Fitting a minibinder to a Streptomyces STAS domain protein

A protein surface that mixes oily and charged side chains poses two problems at once. A binder has to cover the nonpolar groups closely, yet any charge it shields from water needs a new polar partner. The target here, a STAS domain-containing protein from Streptomyces, presents such a surface, built mostly from helices.

The target sequence is: MRRQPPQGPQLAEPSDSRLVIDVKRTPDGSTALLLTGEFDVHTVNSLSDTIVTLIESDTRCLRLDLSGVTWCDNGSLYTLLGLKEAVGAADGYLALSWTGWPVAQAIARNRLWQLLRR

The starting binder, 81 residues long, is: MTKEELREKLKRLLEEYVSRLDIPGGVAVYVVRIIVLKDGRVVFVGLLAYKPDGEEDRRIFREMKRKLAEAVEAYNREAAA

A model of the two together, with the target as the first chain:
């Protein structure tokens, strides 16, 4: 049985497949990103790569469903804030449709309430 | 200026500001990406997995974001001309 190697040298650290991102179009024309697993400093680049690819393909309305996230560190929230700002700069919109408990706790602990705004 | 030259300038700026932060827990993880939109504008994605700890670090973060935005805006102004 053939194994694929980890993604190239950019993120070949031990974080391969600890975060799963499902991309779905919704009827209102937005794109939903469903995250499952661990959202931390070692997996956050998978989300950033997915979002950048979507924006380059002219997607502008993104909704994150984080209810499947089982672990969230503090640093990754600042990366998420940066992604929200980058999508806004591209005249788009990135919203958190569902946070789940680990993400909600991390937002509250860090007072990152701007992540919940439209 | 080329897209690659802009990316290198933004990377150097980000690294300069990161060096001024006392990041607990070791090396900062950061991403520098350039998004080219269909209308020709460029958007910078400069991500740092770091929680600012205190007013001084928050001030450095704001200055970093302002300087990065200024560089991108200057590039976009030239490209739109």
């Amino acid at each position: 049985m053939r194994r694929q190697p980890p993604q190239g040298p950019q993120l070949a650290e031990p974080s391969d497949s600890r975060l799963v991102i499902d991309v779905k179009r919704t009827p209102d024309g937005s794109t939903a990103l469903l995250l499952t697993g661990e959202f931390d400093v070692h997996t956050v680049n998978s989300l950033s790569d997915t979002i950048v690819t979507l924006i380059e393909s002219d997607t502008r309305c993104l909704r994150l469903d984080l209810s499947g996230v089982t672990w969230c560190d503090n640093g990754s929230l600042y990366t998420l804030l940066g992604l929200k700002e980058a999508v806004g700069a591209a005249d788009g919109y990135l919203a958190l449709s569902w946070t789940g408990w680990p993400v909600a706790q991390a937002i509250a602990r860090n007072r990152l309430w701007q992540l919940l705004r439209r | 200026m080329t897209k690659e030259e802009l990316r290198e300038k933004l990377k150097r700026l980000l690294e300069e500001y990161v060096s001024r932060l006392d990041i607990p827990g070791g090396v900062a993880v950061y991403v520098v990406r350039i998004i080219v939109l269909k209308d020709g504008r460029v958007v910078f994605v400069g991500l740092l997995a770091y929680k600012p700890d205190g007013e001084e670090d928050r001030r450095i973060f704001r200055e970093m974001k302002r300087k990065l935005a200024e560089a991108v805006e200057a590039y976009n102004r030239e490209a739109a001309a």

Every structure and binding outcome described here is computed, and none is measured. Each mutant is built from the template, the best design so far, and compared with it. Mutations are always in the binder, which at the outset meets the target through two strands, nearby loops and its second helix.

The first mutant combines L37E and P52L. In the template, L37 on the first strand rests against target A90, and loop residue P52 against target Y78. Were the binder to take on both, the predicted result would be a large loss of binding. No reliable pose emerges. A charge beside nonpolar A90 may be costly, but so may losing a proline that stiffens a loop.

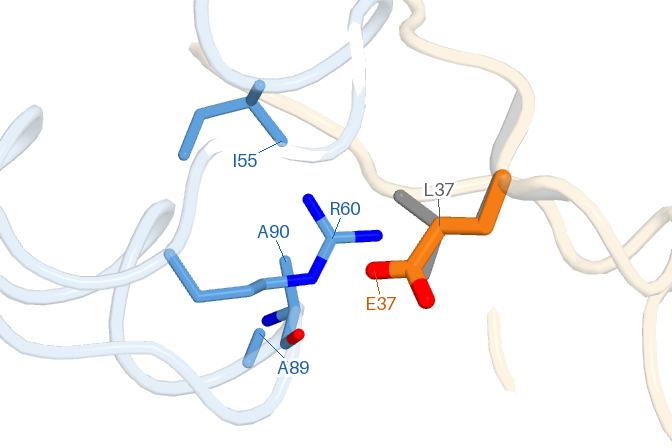
L37E laid onto the template's pose, with the old side chain gray, the new one orange, and target I55, R60, A89 and A90 blue. These views use one predicted model apiece and draw its polar contacts as dashes; some don't hold up in repeat predictions, and the text doesn't count them.

Next, L37F replaces the same leucine, while K38M replaces a loop lysine lying against target D58. The modelled complex is likely far looser than with the template, and its geometry is uncertain. The ring may be too bulky for the leucine's place, or the lysine's charge may matter near an acidic residue.

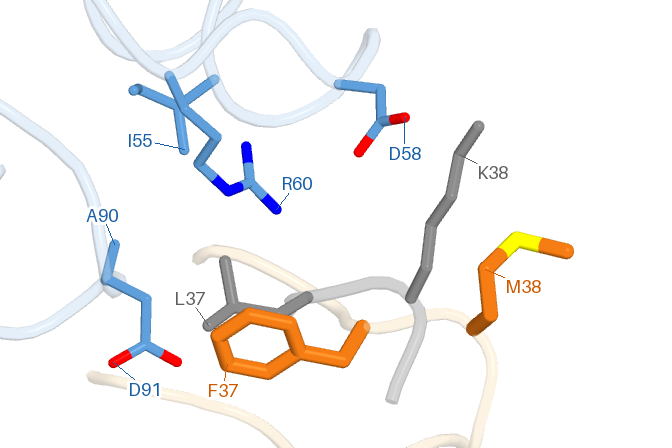
L37F and K38M with target I55, D58, R60, A90 and D91.

R33M removes an arginine that forms a salt bridge with target D49 and leans on target V52. It comes with F44L, at a second-strand residue that only grazes target A86. After these mutations, the binder is predicted to hold on far more loosely than the template does. It cannot be placed with confidence, though one plausible cost is that methionine offers D49 no polar partner.

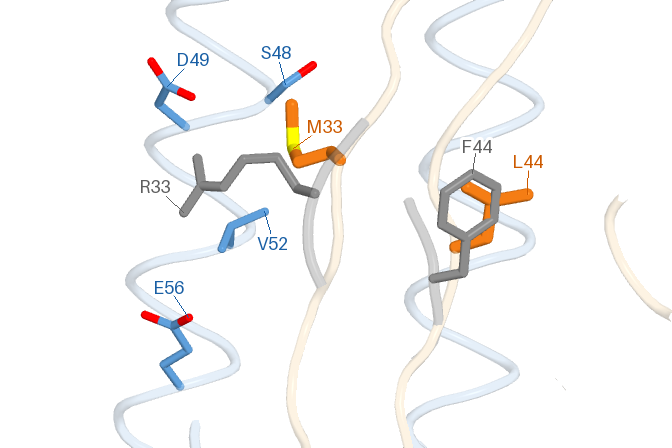
R33M and F44L with target S48, D49, V52 and E56.

R33N changes that arginine again, now alongside L47F, where the second-strand leucine covers target T79, G82 and L83. Under this pair, computed affinity holds about steady, and the template stays. The binder shifts: its N33 hydrogen bonds to target S48 and D49, its F47 meets target Y78 and T79, and its R41 loses a salt bridge to target D91. Gains and losses seem to cancel.

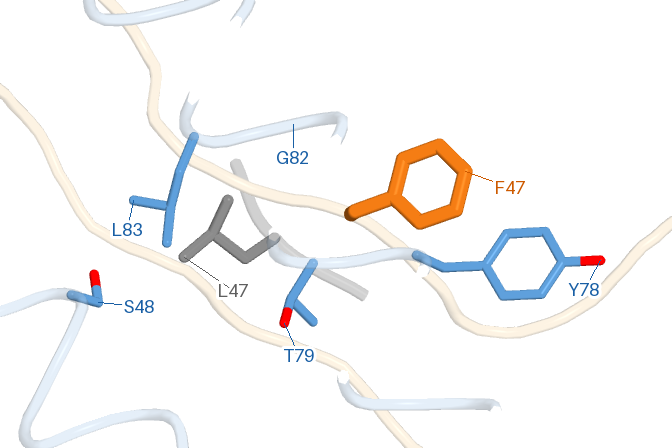
L47F with target S48, Y78, T79, G82 and L83.

K51V and P52M alter a binder loop in which the lysine touches target N74, Y78 and N110 and the proline touches target Y78. Predicted binding is preserved, with no gain to carry forward. Binder V51 has no lasting contact, but M52 keeps target Y78, and binder V45 picks up target L83. The lysine's contacts may be worth little, or the others may compensate.

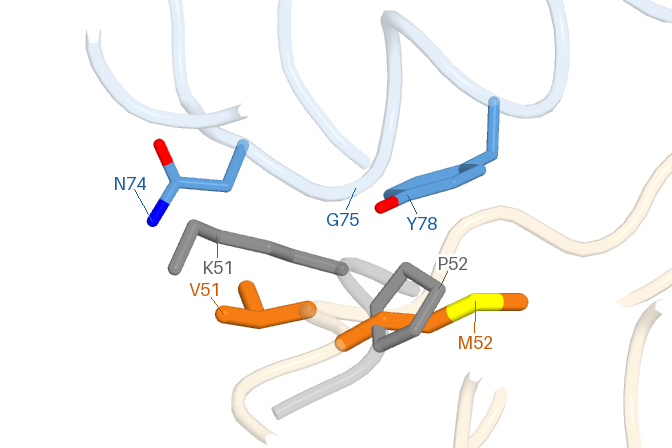
K51V and P52M with target N74, G75 and Y78, the template laid onto the new pose.

I34R replaces a strand residue that just brushes target E56, and K38R changes the lysine beside target D58. Should both be made, recognition of the target is expected to deteriorate. There is no dependable pose to explain why. K38R keeps the charge but alters its shape, while I34R gives up a branched side chain well suited to a strand, so either could contribute.

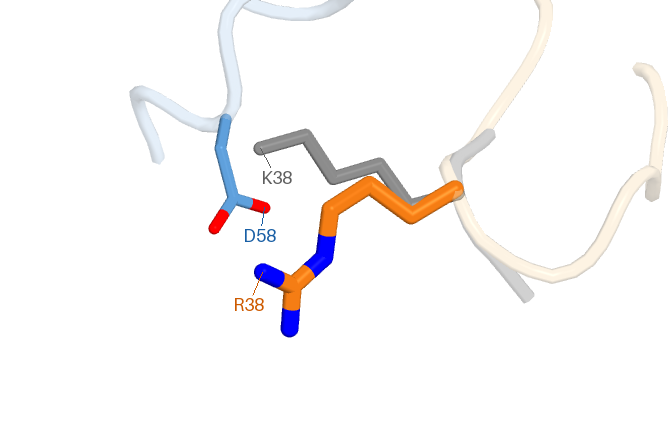
K38R with target D58.

V31R and R33S move an arginine along the first strand. Binder V31 scarcely reaches target N45, whereas R33 holds the salt bridge to target D49. With both mutations, the predicted result is essentially no change in binding, so the template stands. The new R31 takes over the bridge and touches target S48, while S33 only skims target V52. Side chains two places apart on a strand point the same way, which probably lets either position serve D49.

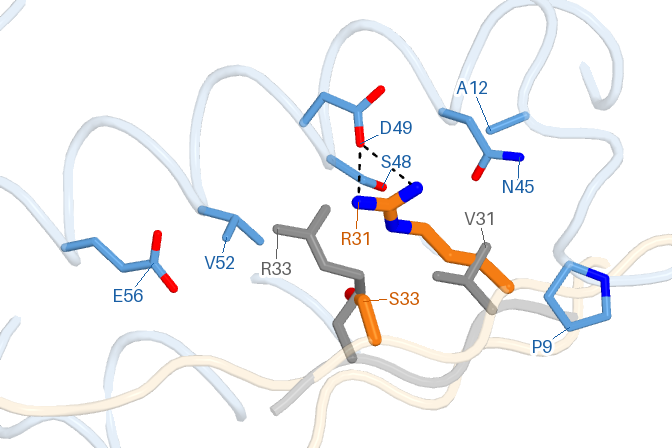
V31R and R33S with target residues including N45, S48, D49 and V52.

R33I replaces the partner of target D49, and L37A shortens the leucine against target A90. The modelled complex is likely much looser than with the template, and no convincing pose is found. Isoleucine cannot pair with an aspartate and alanine offers little surface to pack, so both are suspects.

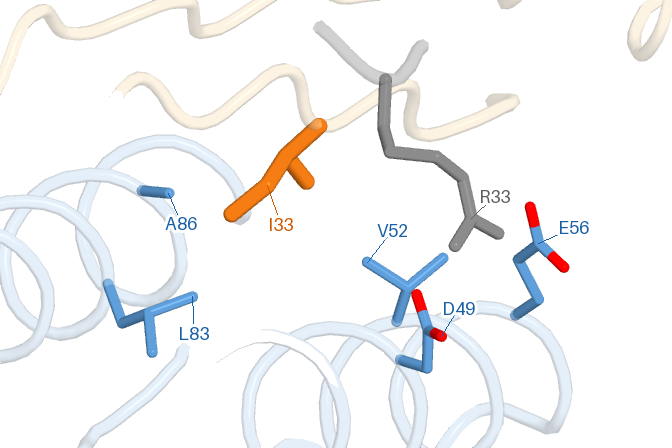
R33I with target D49, V52, E56, L83 and A86.

V36R changes a valine in glancing contact with target E56, and L47F again replaces the leucine over target T79, G82 and L83. After these mutations, the binder is predicted to hold on about as tightly as the template, which is retained. Binder F47 keeps the leucine's partners, and R36 hydrogen bonds to target E56 through the backbone, an interaction that needs no arginine. Position 47 appears to have room for a ring.

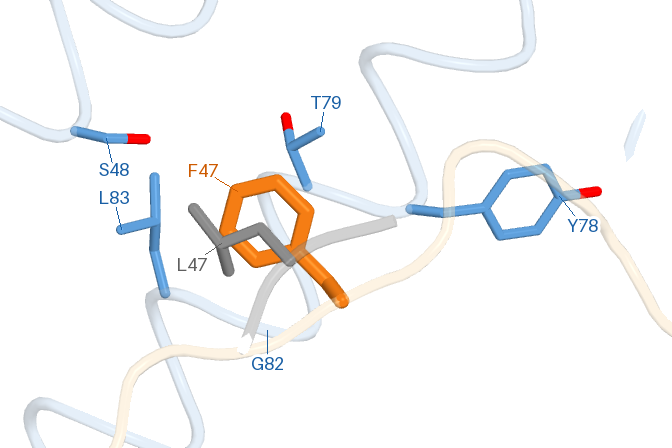
L47F with target S48, Y78, T79, G82 and L83.

I34K and K38R revisit the isoleucine at the fringe of target E56 and the lysine against target D58. Computed binding is severely impaired, leaving no trustworthy contacts to inspect. Both mutants with a positive charge at position 34 also carry K38R, so the two effects cannot be separated.

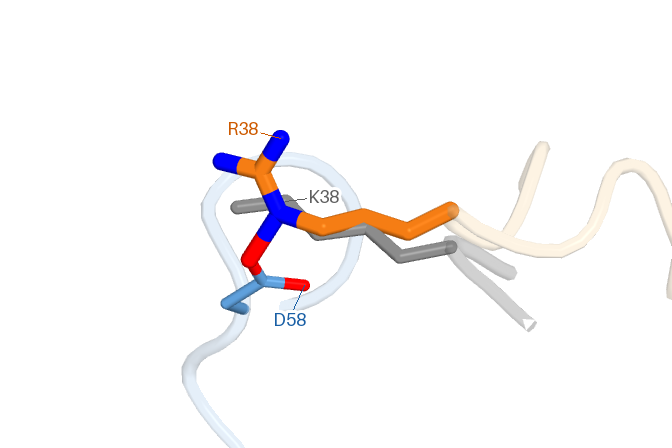
K38R beside target D58.

L37D puts an acid in place of the leucine on target A90, while M64I alters a second-helix residue with no consistent target contact. Should these be made, recognition is predicted to deteriorate sharply. The pose is unresolved, but the resemblance to the L37E mutant suggests that a carboxylate suits this nonpolar contact poorly. An effect of M64I on the fold remains possible.

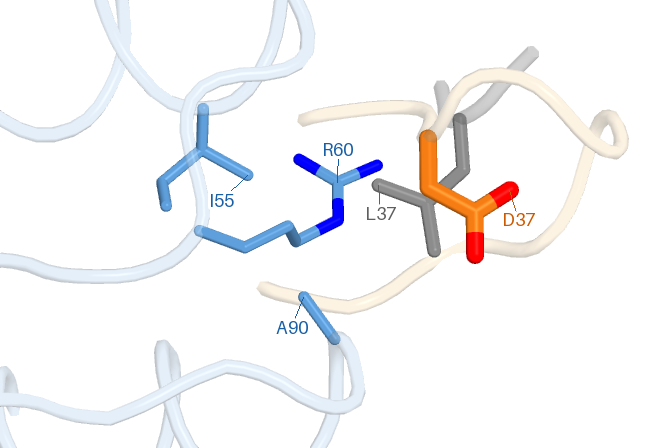
L37D laid onto the template's pose, with target I55, R60 and A90.

I35A trims a first-strand isoleucine that lies against target V52, I55 and E56. With it comes F61Y, at a second-helix position without a persistent target contact. Were the binder to take on both, the predicted result would be a large improvement in binding, and this mutant becomes the template.

Binder A35 still touches target I55 and E56, and Y61 has no regular partner. Around them, binder L37 gains target I55, K38 gains target S57, and V45 gains target A86. A smaller side chain may let the sheet settle closer to the target, although neither mutation is tested alone.

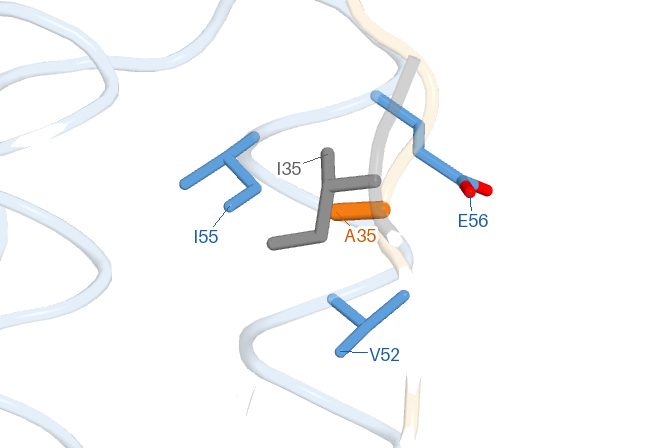
I35A with target V52, I55 and E56.

On this template, V29R changes a loop valine that touches target V41, and K51Y replaces a lysine that now lies on target Y78 and hydrogen bonds to target N110. The modelled complex is likely tighter, and both mutations pass into the template. Binder R29 reaches target H42 as well as V41. Binder Y51 nestles against target Y78, L81 and L112 and hydrogen bonds to target Q114. A ring with a polar tip plausibly suits that patch, but either mutation may supply the gain.

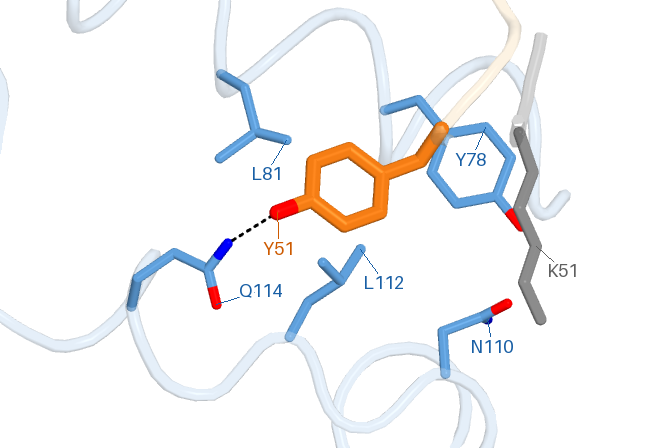
K51Y with target Y78, L81, N110, L112 and Q114.

L37D and L47P replace two strand leucines, the first now touching target I55, R60 and A90, the second target T79, G82 and L83. Under this pair, predicted affinity goes down steeply. The pose moves, binder D37 has no stable contact, and binder K38 and R41 lose interactions nearby. P47 keeps the leucine's partners, but proline lacks the backbone NH used in strand pairing. Lost packing and a distorted sheet are both plausible causes.

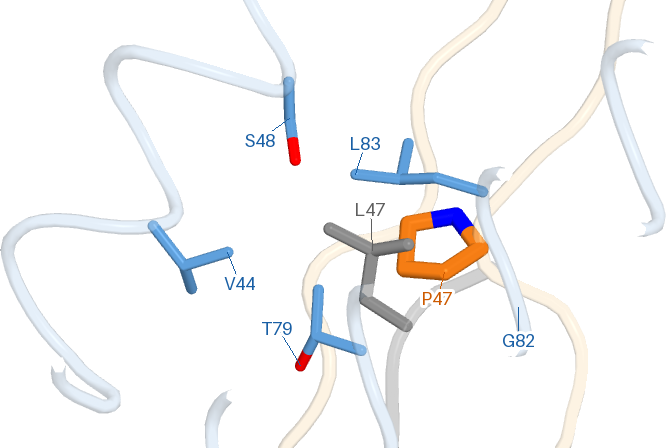
L47P with target V44, S48, T79, G82 and L83.

V36Y enlarges a residue with a backbone hydrogen bond to target E56. Y51F removes the hydroxyl from the tyrosine that meets target Y78, L81, L112 and Q114. Modelled binding is greatly impaired. The backbone bond survives, but binder F51 loses Q114 and both leucines, lying instead against target N74, Y78 and N110. The hydroxyl may help seat the ring, although the bulk of Y36 could also matter, since neighboring A35 loses target E56.

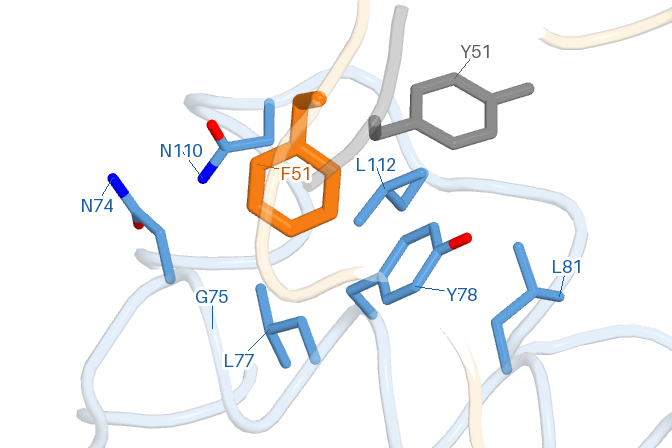
Y51F with target residues including N74, Y78, L81, N110 and L112.

R33K exchanges the arginine bridged to target D49 for another base, and Y51I replaces the same tyrosine. Should both be made, recognition is expected to continue roughly unaltered, so the template stays. Binder K33 keeps the salt bridge. I51 moves to target N74, Y78 and N110, much as phenylalanine does, while binder P52 and Y61 gain contact with target Y78. These additions may compensate, and the bond to Q114 is apparently not indispensable.

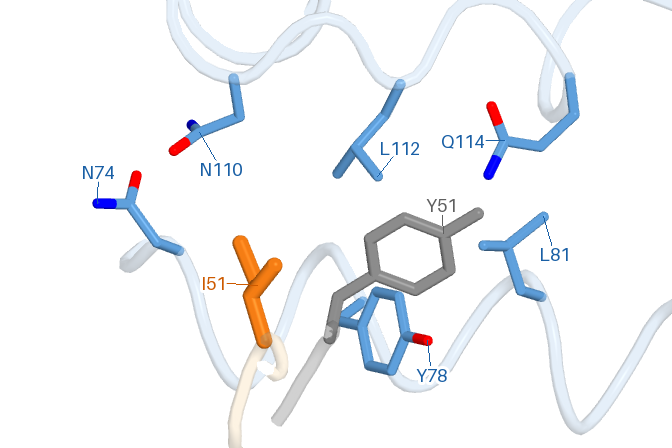
Y51I with target N74, Y78, L81, N110, L112 and Q114.

K38T shortens the lysine lying along target S57 and D58, and Y51V puts a small side chain in place of the tyrosine by target L81 and L112. After these mutations, the binder is predicted to hold on far more loosely than the template does. Binder T38 hydrogen bonds to target D58 but loses S57, and V51 reaches only target N74 and Y78. Valine is tolerated earlier in place of lysine, so the cost here may lie in giving up tyrosine's wider reach, the charge at position 38, or both.

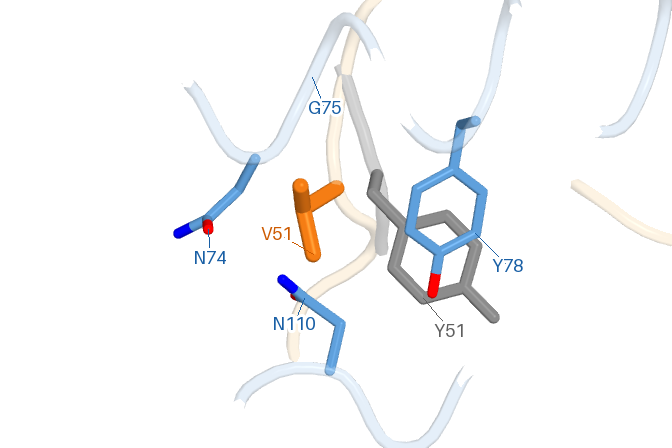
Y51V with target N74, G75, Y78 and N110, the template laid onto the new pose.

The best design overall carries V29R, I35A, K51Y and F61Y. It is predicted to bind far better than the starting binder, and its interface is modelled with confidence.

Its sequence is: MTKEELREKLKRLLEEYVSRLDIPGGVARYVVRIAVLKDGRVVFVGLLAYYPDGEEDRRIYREMKRKLAEAVEAYNREAAA

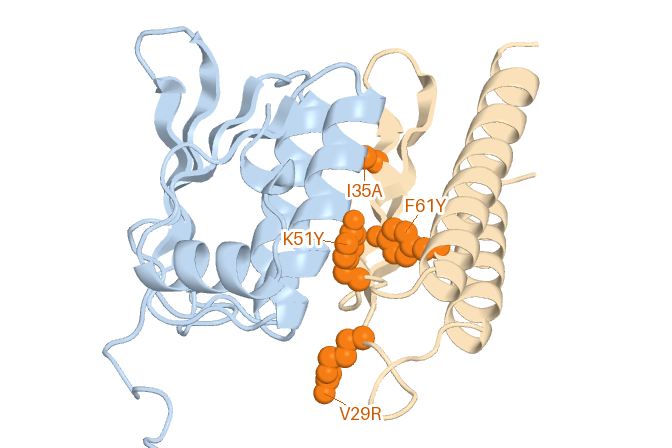
The whole final complex, with the target pale blue, the binder pale orange, and side chains that differ from the start as orange spheres.

Against this target, the predictions favor a nonpolar sheet face with carefully sized side chains. Binder position 35 is small against target I55 and E56, leucine at 37 spans target I55 and A90, and valines at 43 and 45 cover target A86. Position 47 accepts leucine or phenylalanine near target T79. In the loops, the favored pair is arginine at 29, beside target V41 and H42, and tyrosine at 51, among target Y78, L81, L112 and Q114, though isoleucine at 51 does about as well alongside R33K.

Around this face, the predictions favor partners for the target's acids. Target D49 can be served by arginine, lysine or asparagine at binder position 33, or by arginine at 31. The best design also keeps binder K38 beside target D58, and salt bridges from binder R41 and K65 to target D91 and E85, although those two binder positions are never varied.

Because the mutations come in pairs, the warnings are inferences. The predictions argue against replacing binder L37 or K38, leaving target D49 with a nonpolar neighbor at position 33, putting a positive charge at 34 or proline at 47, and combining V36Y with Y51F.